The target, a helix-turn-helix protein from the Terrabacteria group: MLFGDYIRELRKARELTQDQLSNLTGIKKPYISRLENNHDNPPSEELLIRLAEALEVETYELILKAGKVPEDFKNLIIYDPEVYTFLVKKIKQSK

The starting antibody Fv: VH: EVQLQQSGAELVKPGASVKLSCKASGYTFINDYSHWVKQRPGRGLEWIGRINTNNGKTKYNLKFKSKATLTVDKPSSTAYMQLSSLTSEDSAVYYCARPWGFPLTDFAYWGQGTTLTVSS VL: QAVVTQESALTTSPGETVTLTCRSSTGAISTVLGANWVQEKPRHLFTGLIGGSNNRVPGVPARFSGSLIGNKAALTITGAQTEDEAIYFCALFLKNQFVFGGGTKLTVL

Modelled complex:
């Protein structure tokens, strides 16, 4: 399922029109339409946070689904050696 | 480990109000919901509503909209449900539940339940 | 109003595969929201099992799996064990609210 399809199906499951989603998020309706049709690259993290709240999905889940890494995750990897070591261990186990 | 600790059993008179609590530990998601569920013997489970513990936004089962009020104290990671104008129909066990995961599983973690007895 | 229907009771034996069902009265179950499966054991011990289509909560044994077909969600236990004897509820998001089914009492003999 492409990211735009996932957003459209979430919006439908929450029984929201594109106008209602636009009002909840402050994202312009033409942008939402293009997003749902997979026309553009996935939104910025800032917009994904607004979408996650309006669509009632976990914020990190939506950012990851968009193919992006949350800034909080990047900071953990950079500054917490236990996180870094765990990820390297998992990568080695998957090969 | 995620733990949900609920407040103790309540015995109250008809017409009163009661405030139940649910304290979460080991839970660190940004968009966090606390669900509330009612269980009466032989009557299964009824969803009461949920609150987003970060921004306080609520959604209620229409049946409970005038009965239950959900609030949250974000610093203590504690969700509250106030039940008003109590009748014998409100005698039940009440649970809080919280989500996990990717994709979101809304009823992943459960509190131990709080027994409410409304006695005339 | 929206109704979620489950079998009232099912009986199985250790090692057998059993499937519990959950049906929506209002049409197809959302493939992105799916269903929530919850286990109740004695003394009000509730444990979440599966959300979405087949997303297992951490610590839930791999013998538990979920599926969605049309207006039906299913919980399958592959190789049932005696500790799986419990009441199983499903919850669906229908008409802008969660609706629980009546629960299925699973007996493992």
């Amino acid at each position: 399922m492409l990211f735009g399809d996932y957003i459209r199906e979430l919006r439908k499951a929450r029984e929201l029109t594109q106008d209602q989603l636009s009002n909840l998020t402050g994202i312009k309706k033409p942008y939402i339409s293009r997003l749902e049709n997979n026309h553009d690259n996935p939104p910025s993290e800032e917009l994904l946070i607004r979408l996650a709240e309006a669509l009632e999905v976990e914020t990190y889940e939506l950012i990851l689904k968009a193919g992006k890494v949350p800034e909080d995750f990047k900071n953990l990897i950079i500054y917490d050696p236990e996180v870094y070591t765990f990820l390297v261990k998992k990568i080695k186990q998957s090969k | 480990e995620v733990q949900l600790q609920q407040s103790g059993a309540e015995l109250v008179k008809p017409g009163a109000s009661v405030k139940l609590s649910c304290k979460a530990s080991g839970y660190t998601f940004i968009n966090d919901y606390s669900h509330w569920v009612k269980q009466r013997p032989g009557r299964g489970l009824e969803w009461i509503g949920r609150i987003n513990t970060n921004n306080g936004k609520t959604k209620y089962n229409l049946k409970f909209k005038s009965k239950a009020t959900l609030t949250v104290d974000k610093p203590s990671s504690t969700a509250y449900m106030q039940l008003s104008s109590l009748t014998s129909e409100d005698s039940a066990v009440y649970y809080c539940a919280r989500p996990w995961g990717f994709p979101l599983t809304d009823f992943a973690y459960w509190g131990q339940g709080t027994t409410l007895t409304v006695s005339s | 109003q929206a109704v979620v229907t489950q079998e009232s009771a099912l009986t199985t034996s250790p090692g057998e595969t059993v499937t519990l069902t959950c049906r929506s009265s209002t049409g197809a179950i959302s493939t992105v929201l799916g269903a929530n499966w919850v286990q109740e054991k004695p003394r009000h011990l509730f444990t979440g099992l599966i959300g979405g289509s087949n997303n297992r909560v951490p610590g839930v044994p791999a013998r538990f799996s979920g599926s969605l077909i049309g207006n039906k969600a299913a919980l399958t236990i592959t190789g049932a064990q005696t500790e799986d004897e419990a009441i199983y509820f499903c919850a669906l998001f229908l008409k802008n609210q969660f609706v629980f089914g009546g629960g299925t009492k699973l007996t493992v003999l």

The site combined helical residues Tyr6, Glu9, Leu10, Ala13, Arg14, Glu53, Glu61 and Leu62 with loop residues Glu15, Glu56, Val57 and Glu58. It was mostly acidic, with some hydrophobic surface and one arginine.

Binder residues are marked HC (heavy chain) or LC (light chain) and numbered sequentially along each chain; unmarked residues are the target's. All structures and binding outcomes were computed, not measured. Each design was built on the best so far, the incumbent.

## Design 1

HC Tyr33Gly + LC Ser30His removed a ring lying against Glu56 and enlarged a serine that grazed Ala13. Versus the incumbent, this was predicted to be a much weaker binder. No reliable pose emerged. Lost packing or crowding near Ala13 could have been responsible.

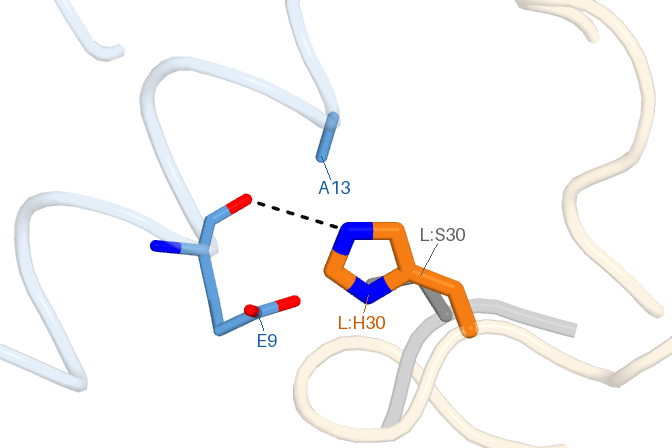
LC Ser30His near Glu9 and Ala13, with the old side chain gray, the new one orange and target residues blue. In every panel, a dashed line is a polar contact in that particular model; the text goes by what most predictions agree on, which may be fewer bonds.

## Design 2

HC Arg50Thr + LC Val32Thr + LC Leu33Pro replaced an arginine salt-bridged to Glu56, a valine touching Met1, Tyr6, Glu9 and Leu10, and a leucine against Ala13 and Arg14. The predicted effect was far weaker binding. The binder could not be placed confidently, perhaps because a charge pair and hydrophobic cover went together.

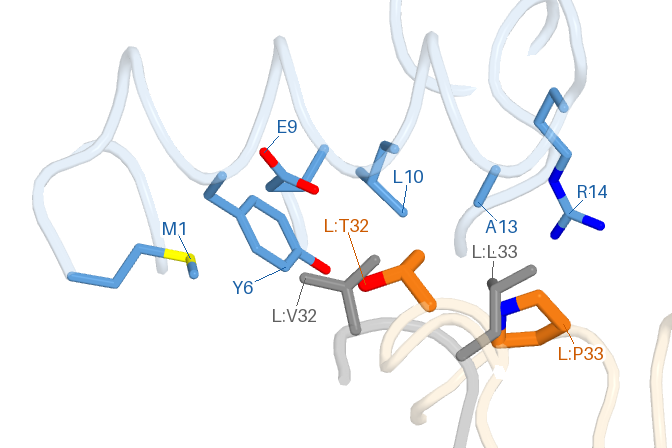
LC Val32Thr + LC Leu33Pro, laid onto the earlier pose near Tyr6, Leu10, Ala13 and Arg14.

## Design 3

HC Ile30Val + HC Lys59Val + HC Pro103Arg altered a contact with Tyr60, another salt bridge to Glu56 and a proline without a steady partner. In modelled binding, the variant was far inferior to the incumbent. Its pose was uncertain, but valine could not have replaced lysine's charge.

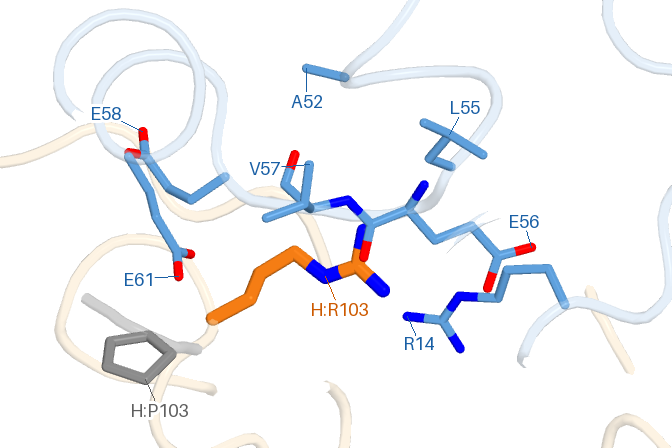
HC Pro103Arg, laid onto the earlier pose near Arg14, Glu56, Glu58 and Glu61.

## Design 4

LC Leu33Gly + LC Phe93Val shrank two side chains resting on Arg14, the leucine also covering Ala13. This yielded a binder predicted to grip much less firmly. No dependable pose remained, suggesting that this helix needed bulky neighbours.

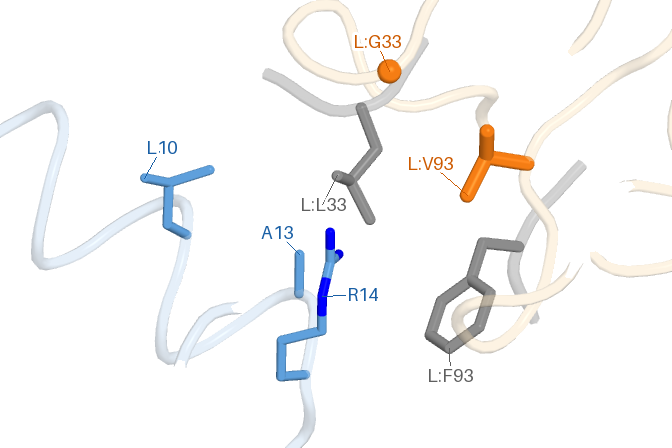
LC Leu33Gly + LC Phe93Val beside Leu10, Ala13 and Arg14.

## Design 5

HC Phe29Leu + HC Ile30Val trimmed CDR-H1 residues touching Glu58 and Tyr60, respectively. The model suggested higher affinity, and both changes were kept.

Those contacts survived, HC Val30 also reached Thr59, and HC Asn31 gained a hydrogen bond to the Ala52 backbone, although HC Phe102 left Lys65. Smaller hydrophobic groups may have let the loop settle closer.

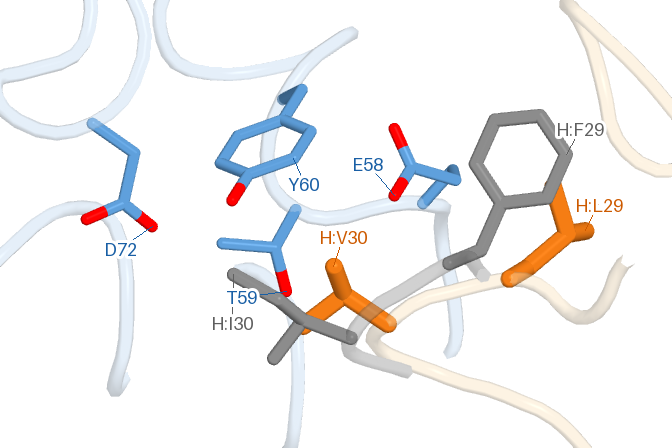
HC Phe29Leu + HC Ile30Val beside Glu58, Thr59 and Tyr60.

## Design 6

HC Pro103Phe + LC Thr31Lys + LC Phe93Tyr changed a proline brushing Glu61, a threonine without lasting contact and the ring against Arg14. These changes were expected to raise affinity, and all were carried forward.

HC Phe103 lay against Glu61 and hydrogen-bonded to it through its backbone, plausibly using the amide hydrogen that proline lacks. LC Tyr93 stayed on Arg14, LC Lys31 found no partner, and HC Leu104 left Glu58. No single change could be credited.

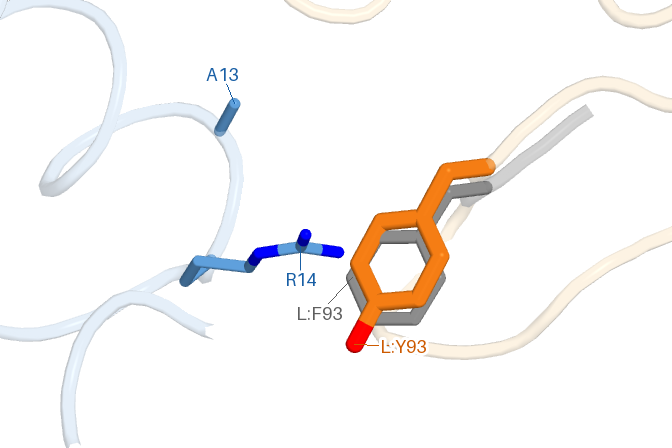
LC Phe93Tyr beside Ala13 and Arg14.

## Design 7

HC Val30Thr + HC Thr105Asp + LC Val57Ile altered the valine against Thr59 and Tyr60 and two residues without steady contacts. Versus the incumbent, this was the weaker binder in the prediction.

HC Asp105 formed a salt bridge with Arg14, but HC Thr30 only grazed Glu58, and the hydrogen bonds to Ala52 and Glu61 vanished. Here the losses apparently outweighed the new charge pair.

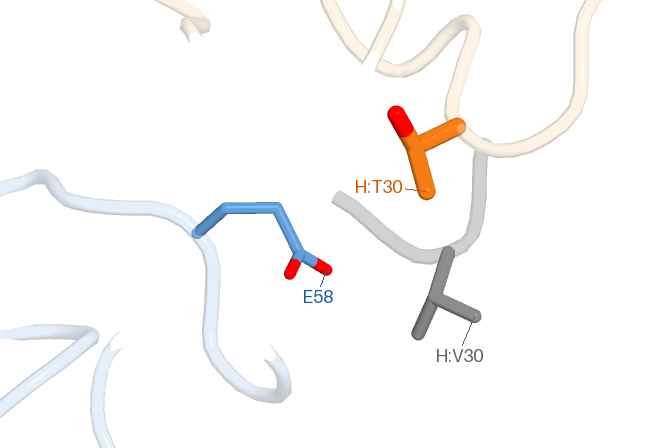
HC Val30Thr near Glu58, with the old binder laid onto the new pose.

## Design 8

HC Phe102Tyr + HC Phe103Leu + LC Val32Ile changed both CDR-H3 rings on Glu61, the first also touching Glu58, and the valine on the target's first helix. The computed effect was weaker binding.

HC Tyr102 kept only Glu61, HC Leu103 moved to Val57 without the backbone hydrogen bond, and LC Ile32 lost Met1. Even conservative replacements seemed to disturb the fit.

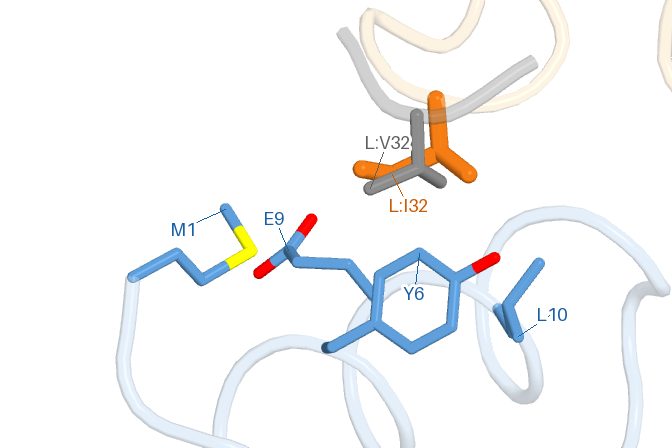
LC Val32Ile among Met1, Tyr6, Glu9 and Leu10.

## Design 9

HC Val30Thr + HC Asp106Ser replaced the valine on Thr59 and Tyr60 and an aspartate with no stable target contact. Predicted binding was far inferior to the incumbent's.

HC Thr30 merely brushed Glu58, and HC Ser106 remained unengaged. LC Tyr93 gained a hydrogen bond to Arg14, but HC Lys59 came near that like charge, and LC Lys95 lost its backbone bond to Glu15. The aspartate may have supported the loop's shape.

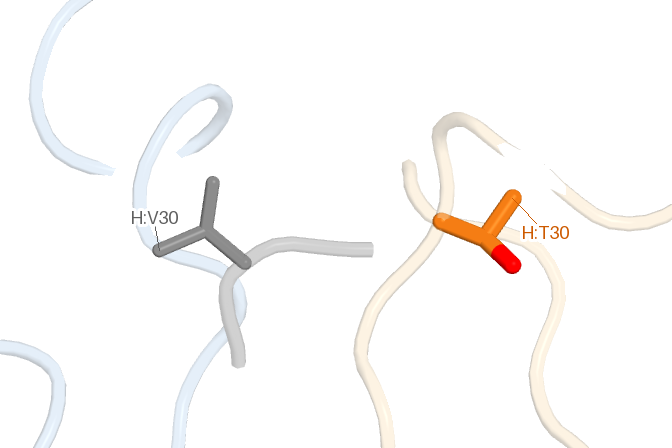
HC Val30Thr, with the old binder laid onto the new pose and no target residue close enough to draw.

## Design 10

HC Lys57Arg + HC Leu104Arg + LC Ser30Phe enlarged residues that salt-bridged Glu53, touched Val57 and skimmed Ala13, respectively. The resulting binder was modelled to grip far less firmly. It had no trustworthy pose; added bulk, or a charge against hydrophobic Val57, may have been hard to accommodate.

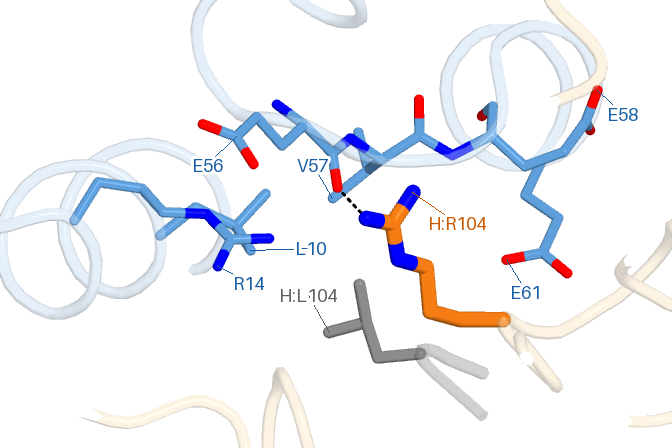
HC Leu104Arg near Leu10, Arg14, Glu56 and Val57.

## Design 11

HC Phe102Trp + LC Leu33Met + LC Asn96Arg changed the ring on Glu58 and Glu61, the leucine on Ala13 and Arg14, and a residue whose backbone bonded to Glu15. The model suggested lower affinity.

HC Trp102 traded Glu58 for Leu64, while LC Met33 kept the leucine's partners. LC Arg96 lay against Glu15 but hydrogen-bonded to the Arg14 backbone instead. Either exchange might have been unfavorable.

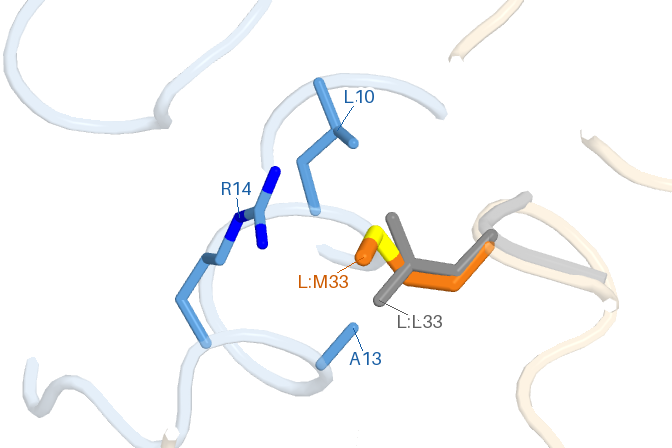
LC Leu33Met beside Leu10, Ala13 and Arg14.

## Design 12

HC Val30Ile + LC Lys31Thr + LC Tyr93Phe restored starting residues at the contact with Thr59 and Tyr60, an unengaged position and the ring on Arg14. The reversions were expected to lower affinity.

HC Ile30 lost Thr59, LC Thr31 grazed Met1, and LC Phe93 stayed on Arg14. Poorer CDR-H1 packing was one possible cause.

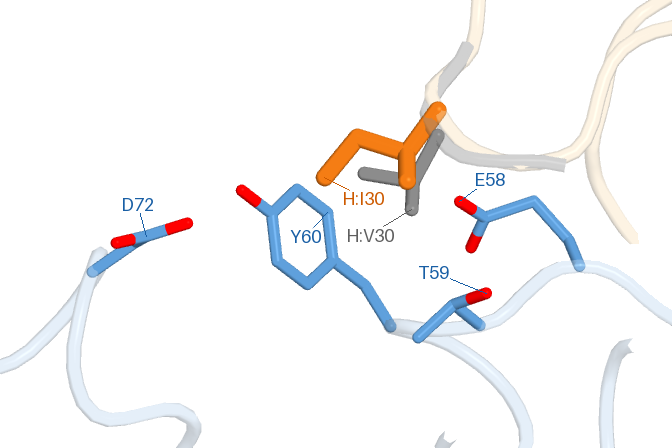
HC Val30Ile beside Glu58, Thr59 and Tyr60.

## Design 13

HC Phe102Ser + HC Leu104Asp put polar groups in place of the ring on Glu58 and Glu61 and the leucine on Val57. Versus the incumbent, the variant was predicted to bind more weakly.

HC Ser102 made a backbone hydrogen bond to Glu61, HC Asp104 had no steady partner, and HC Asn31 lost Ala52. HC Phe103 reached Tyr6 and Val57, apparently without making up for the lost hydrophobic surface.

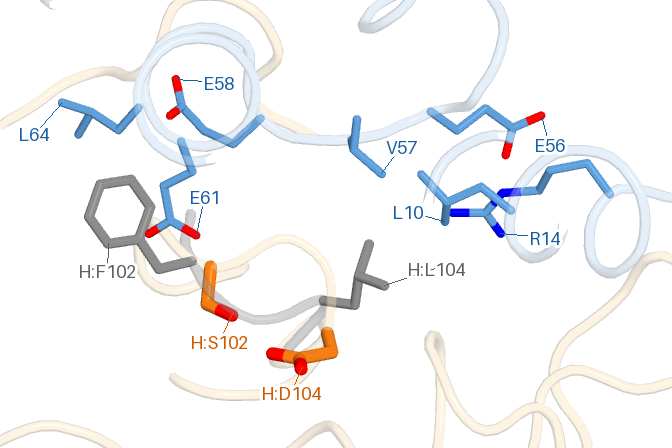
HC Phe102Ser + HC Leu104Asp near Val57, Glu58 and Glu61.

## Design 14

HC Phe102Tyr + LC Tyr93Phe + LC Asn96Asp altered the ring on Glu58 and Glu61, the ring on Arg14 and a backbone partner of Glu15. The predicted effect was much weaker binding. The pose was unresolved, though repulsion between the new aspartate and Glu15 was a plausible contributor.

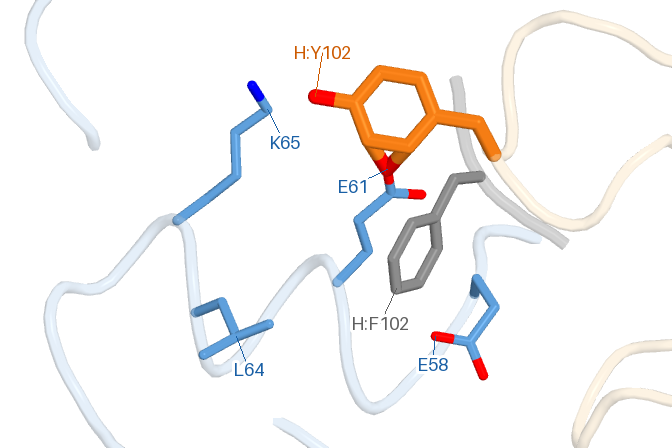
HC Phe102Tyr near Glu58, Glu61, Leu64 and Lys65.

## Design 15

HC Leu29Phe + HC Phe103Pro + LC Tyr93Phe reverted residues touching Glu58, Glu61 and Arg14, respectively. In computed binding, this fell far below the incumbent.

LC Phe93 held Arg14, but HC Phe29 lost steady contact and HC Pro103 only brushed Glu61, without the hydrogen bond. HC Val30 left Thr59, and HC Asn31 released the Ala52 and Val57 backbones. Both heavy-chain loops seemed less well seated.

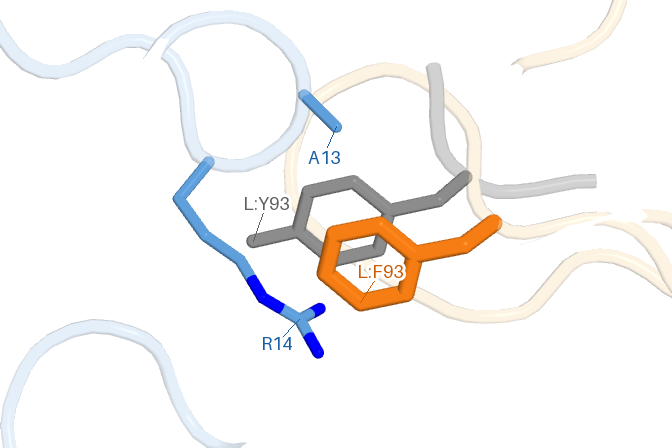
LC Tyr93Phe beside Ala13 and Arg14.

## Design 16

HC Asn31Tyr + LC Tyr93Asn + LC Leu94Lys replaced the asparagine bonded to the Ala52 and Val57 backbones, the ring on Arg14 and a leucine skimming Glu15. This gave a binder expected to hold much less firmly. No pose was convincing, possibly because a ring crowded one spot while another lost its cover.

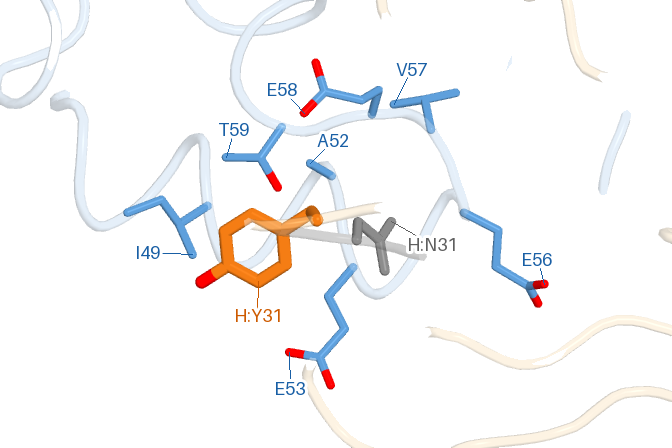
HC Asn31Tyr near Ala52, Glu53, Val57 and Thr59.

## Design 17

HC Val30Thr + HC Thr105Asp + LC Phe98Lys changed the valine on Thr59 and Tyr60 and two residues lacking steady contacts. The model suggested much higher affinity, and all three changes were kept.

As in design 7, HC Asp105 paired with Arg14, HC Thr30 grazed Glu58, and the bonds to Ala52 and Glu61 disappeared. This time HC Tyr33 hydrogen-bonded to Glu56 and HC Phe102 reached Tyr6 and Leu10, while LC Val32 left Met1. The two designs differed only in carrying LC Phe98Lys or LC Val57Ile. Neither position steadily touched the target, so the effect was presumably indirect.

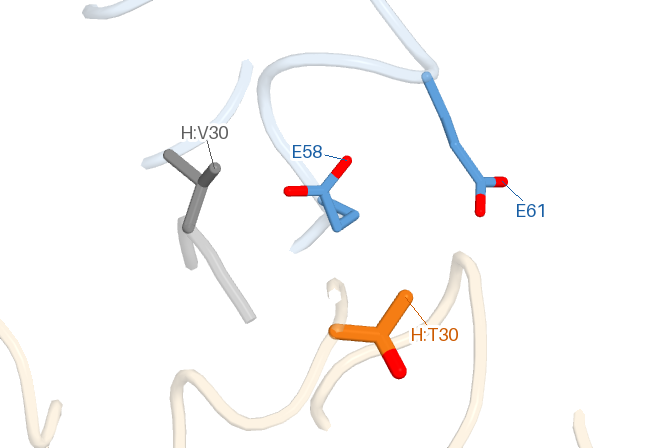
HC Val30Thr near Glu58 and Glu61, with the old binder laid onto the new pose.

## What the predictions favored

Design 17 was the best overall, with far stronger predicted binding than the start: VH: EVQLQQSGAELVKPGASVKLSCKASGYTLTNDYSHWVKQRPGRGLEWIGRINTNNGKTKYNLKFKSKATLTVDKPSSTAYMQLSSLTSEDSAVYYCARPWGFFLDDFAYWGQGTTLTVSS VL: QAVVTQESALTTSPGETVTLTCRSSTGAISKVLGANWVQEKPRHLFTGLIGGSNNRVPGVPARFSGSLIGNKAALTITGAQTEDEAIYFCALYLKNQKVFGGGTKLTVL

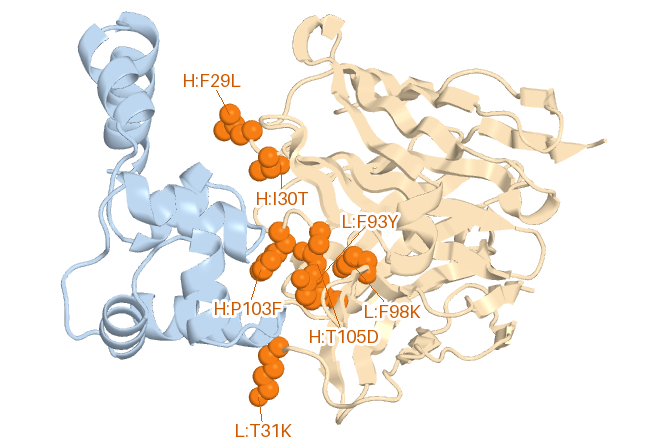
The final complex, with the target pale blue, the binder pale orange and side chains that differ from the start as orange spheres.

The predictions favored positive charges and hydrogen-bond donors facing the glutamates. HC Arg50, HC Lys59, HC Tyr33 and LC Tyr93 surrounded Glu56, while HC Asn55 and HC Lys57 met Glu53. Arg14 took an acidic partner, HC Asp105, although that salt bridge did not guarantee improvement.

They also favored hydrophobic cover: HC Phe102 against Tyr6, Leu10, Val57, Glu61 and Leu62, HC Leu104 against Val57, and LC Val32, LC Leu33 and LC Tyr93 along the first helix. The backbones of HC Phe102 and HC Leu104 bonded to those of Glu58 and Glu56, and the backbones of LC Lys95 and LC Asn96 held Glu15.

Because changes came in groups, the warnings applied to combinations. Designs fared worse in the predictions when they removed a Glu56 partner, stripped bulk from around Arg14, replaced HC Phe102, put a charge at HC 104 or LC 96, or placed a ring at HC 31 or LC 30.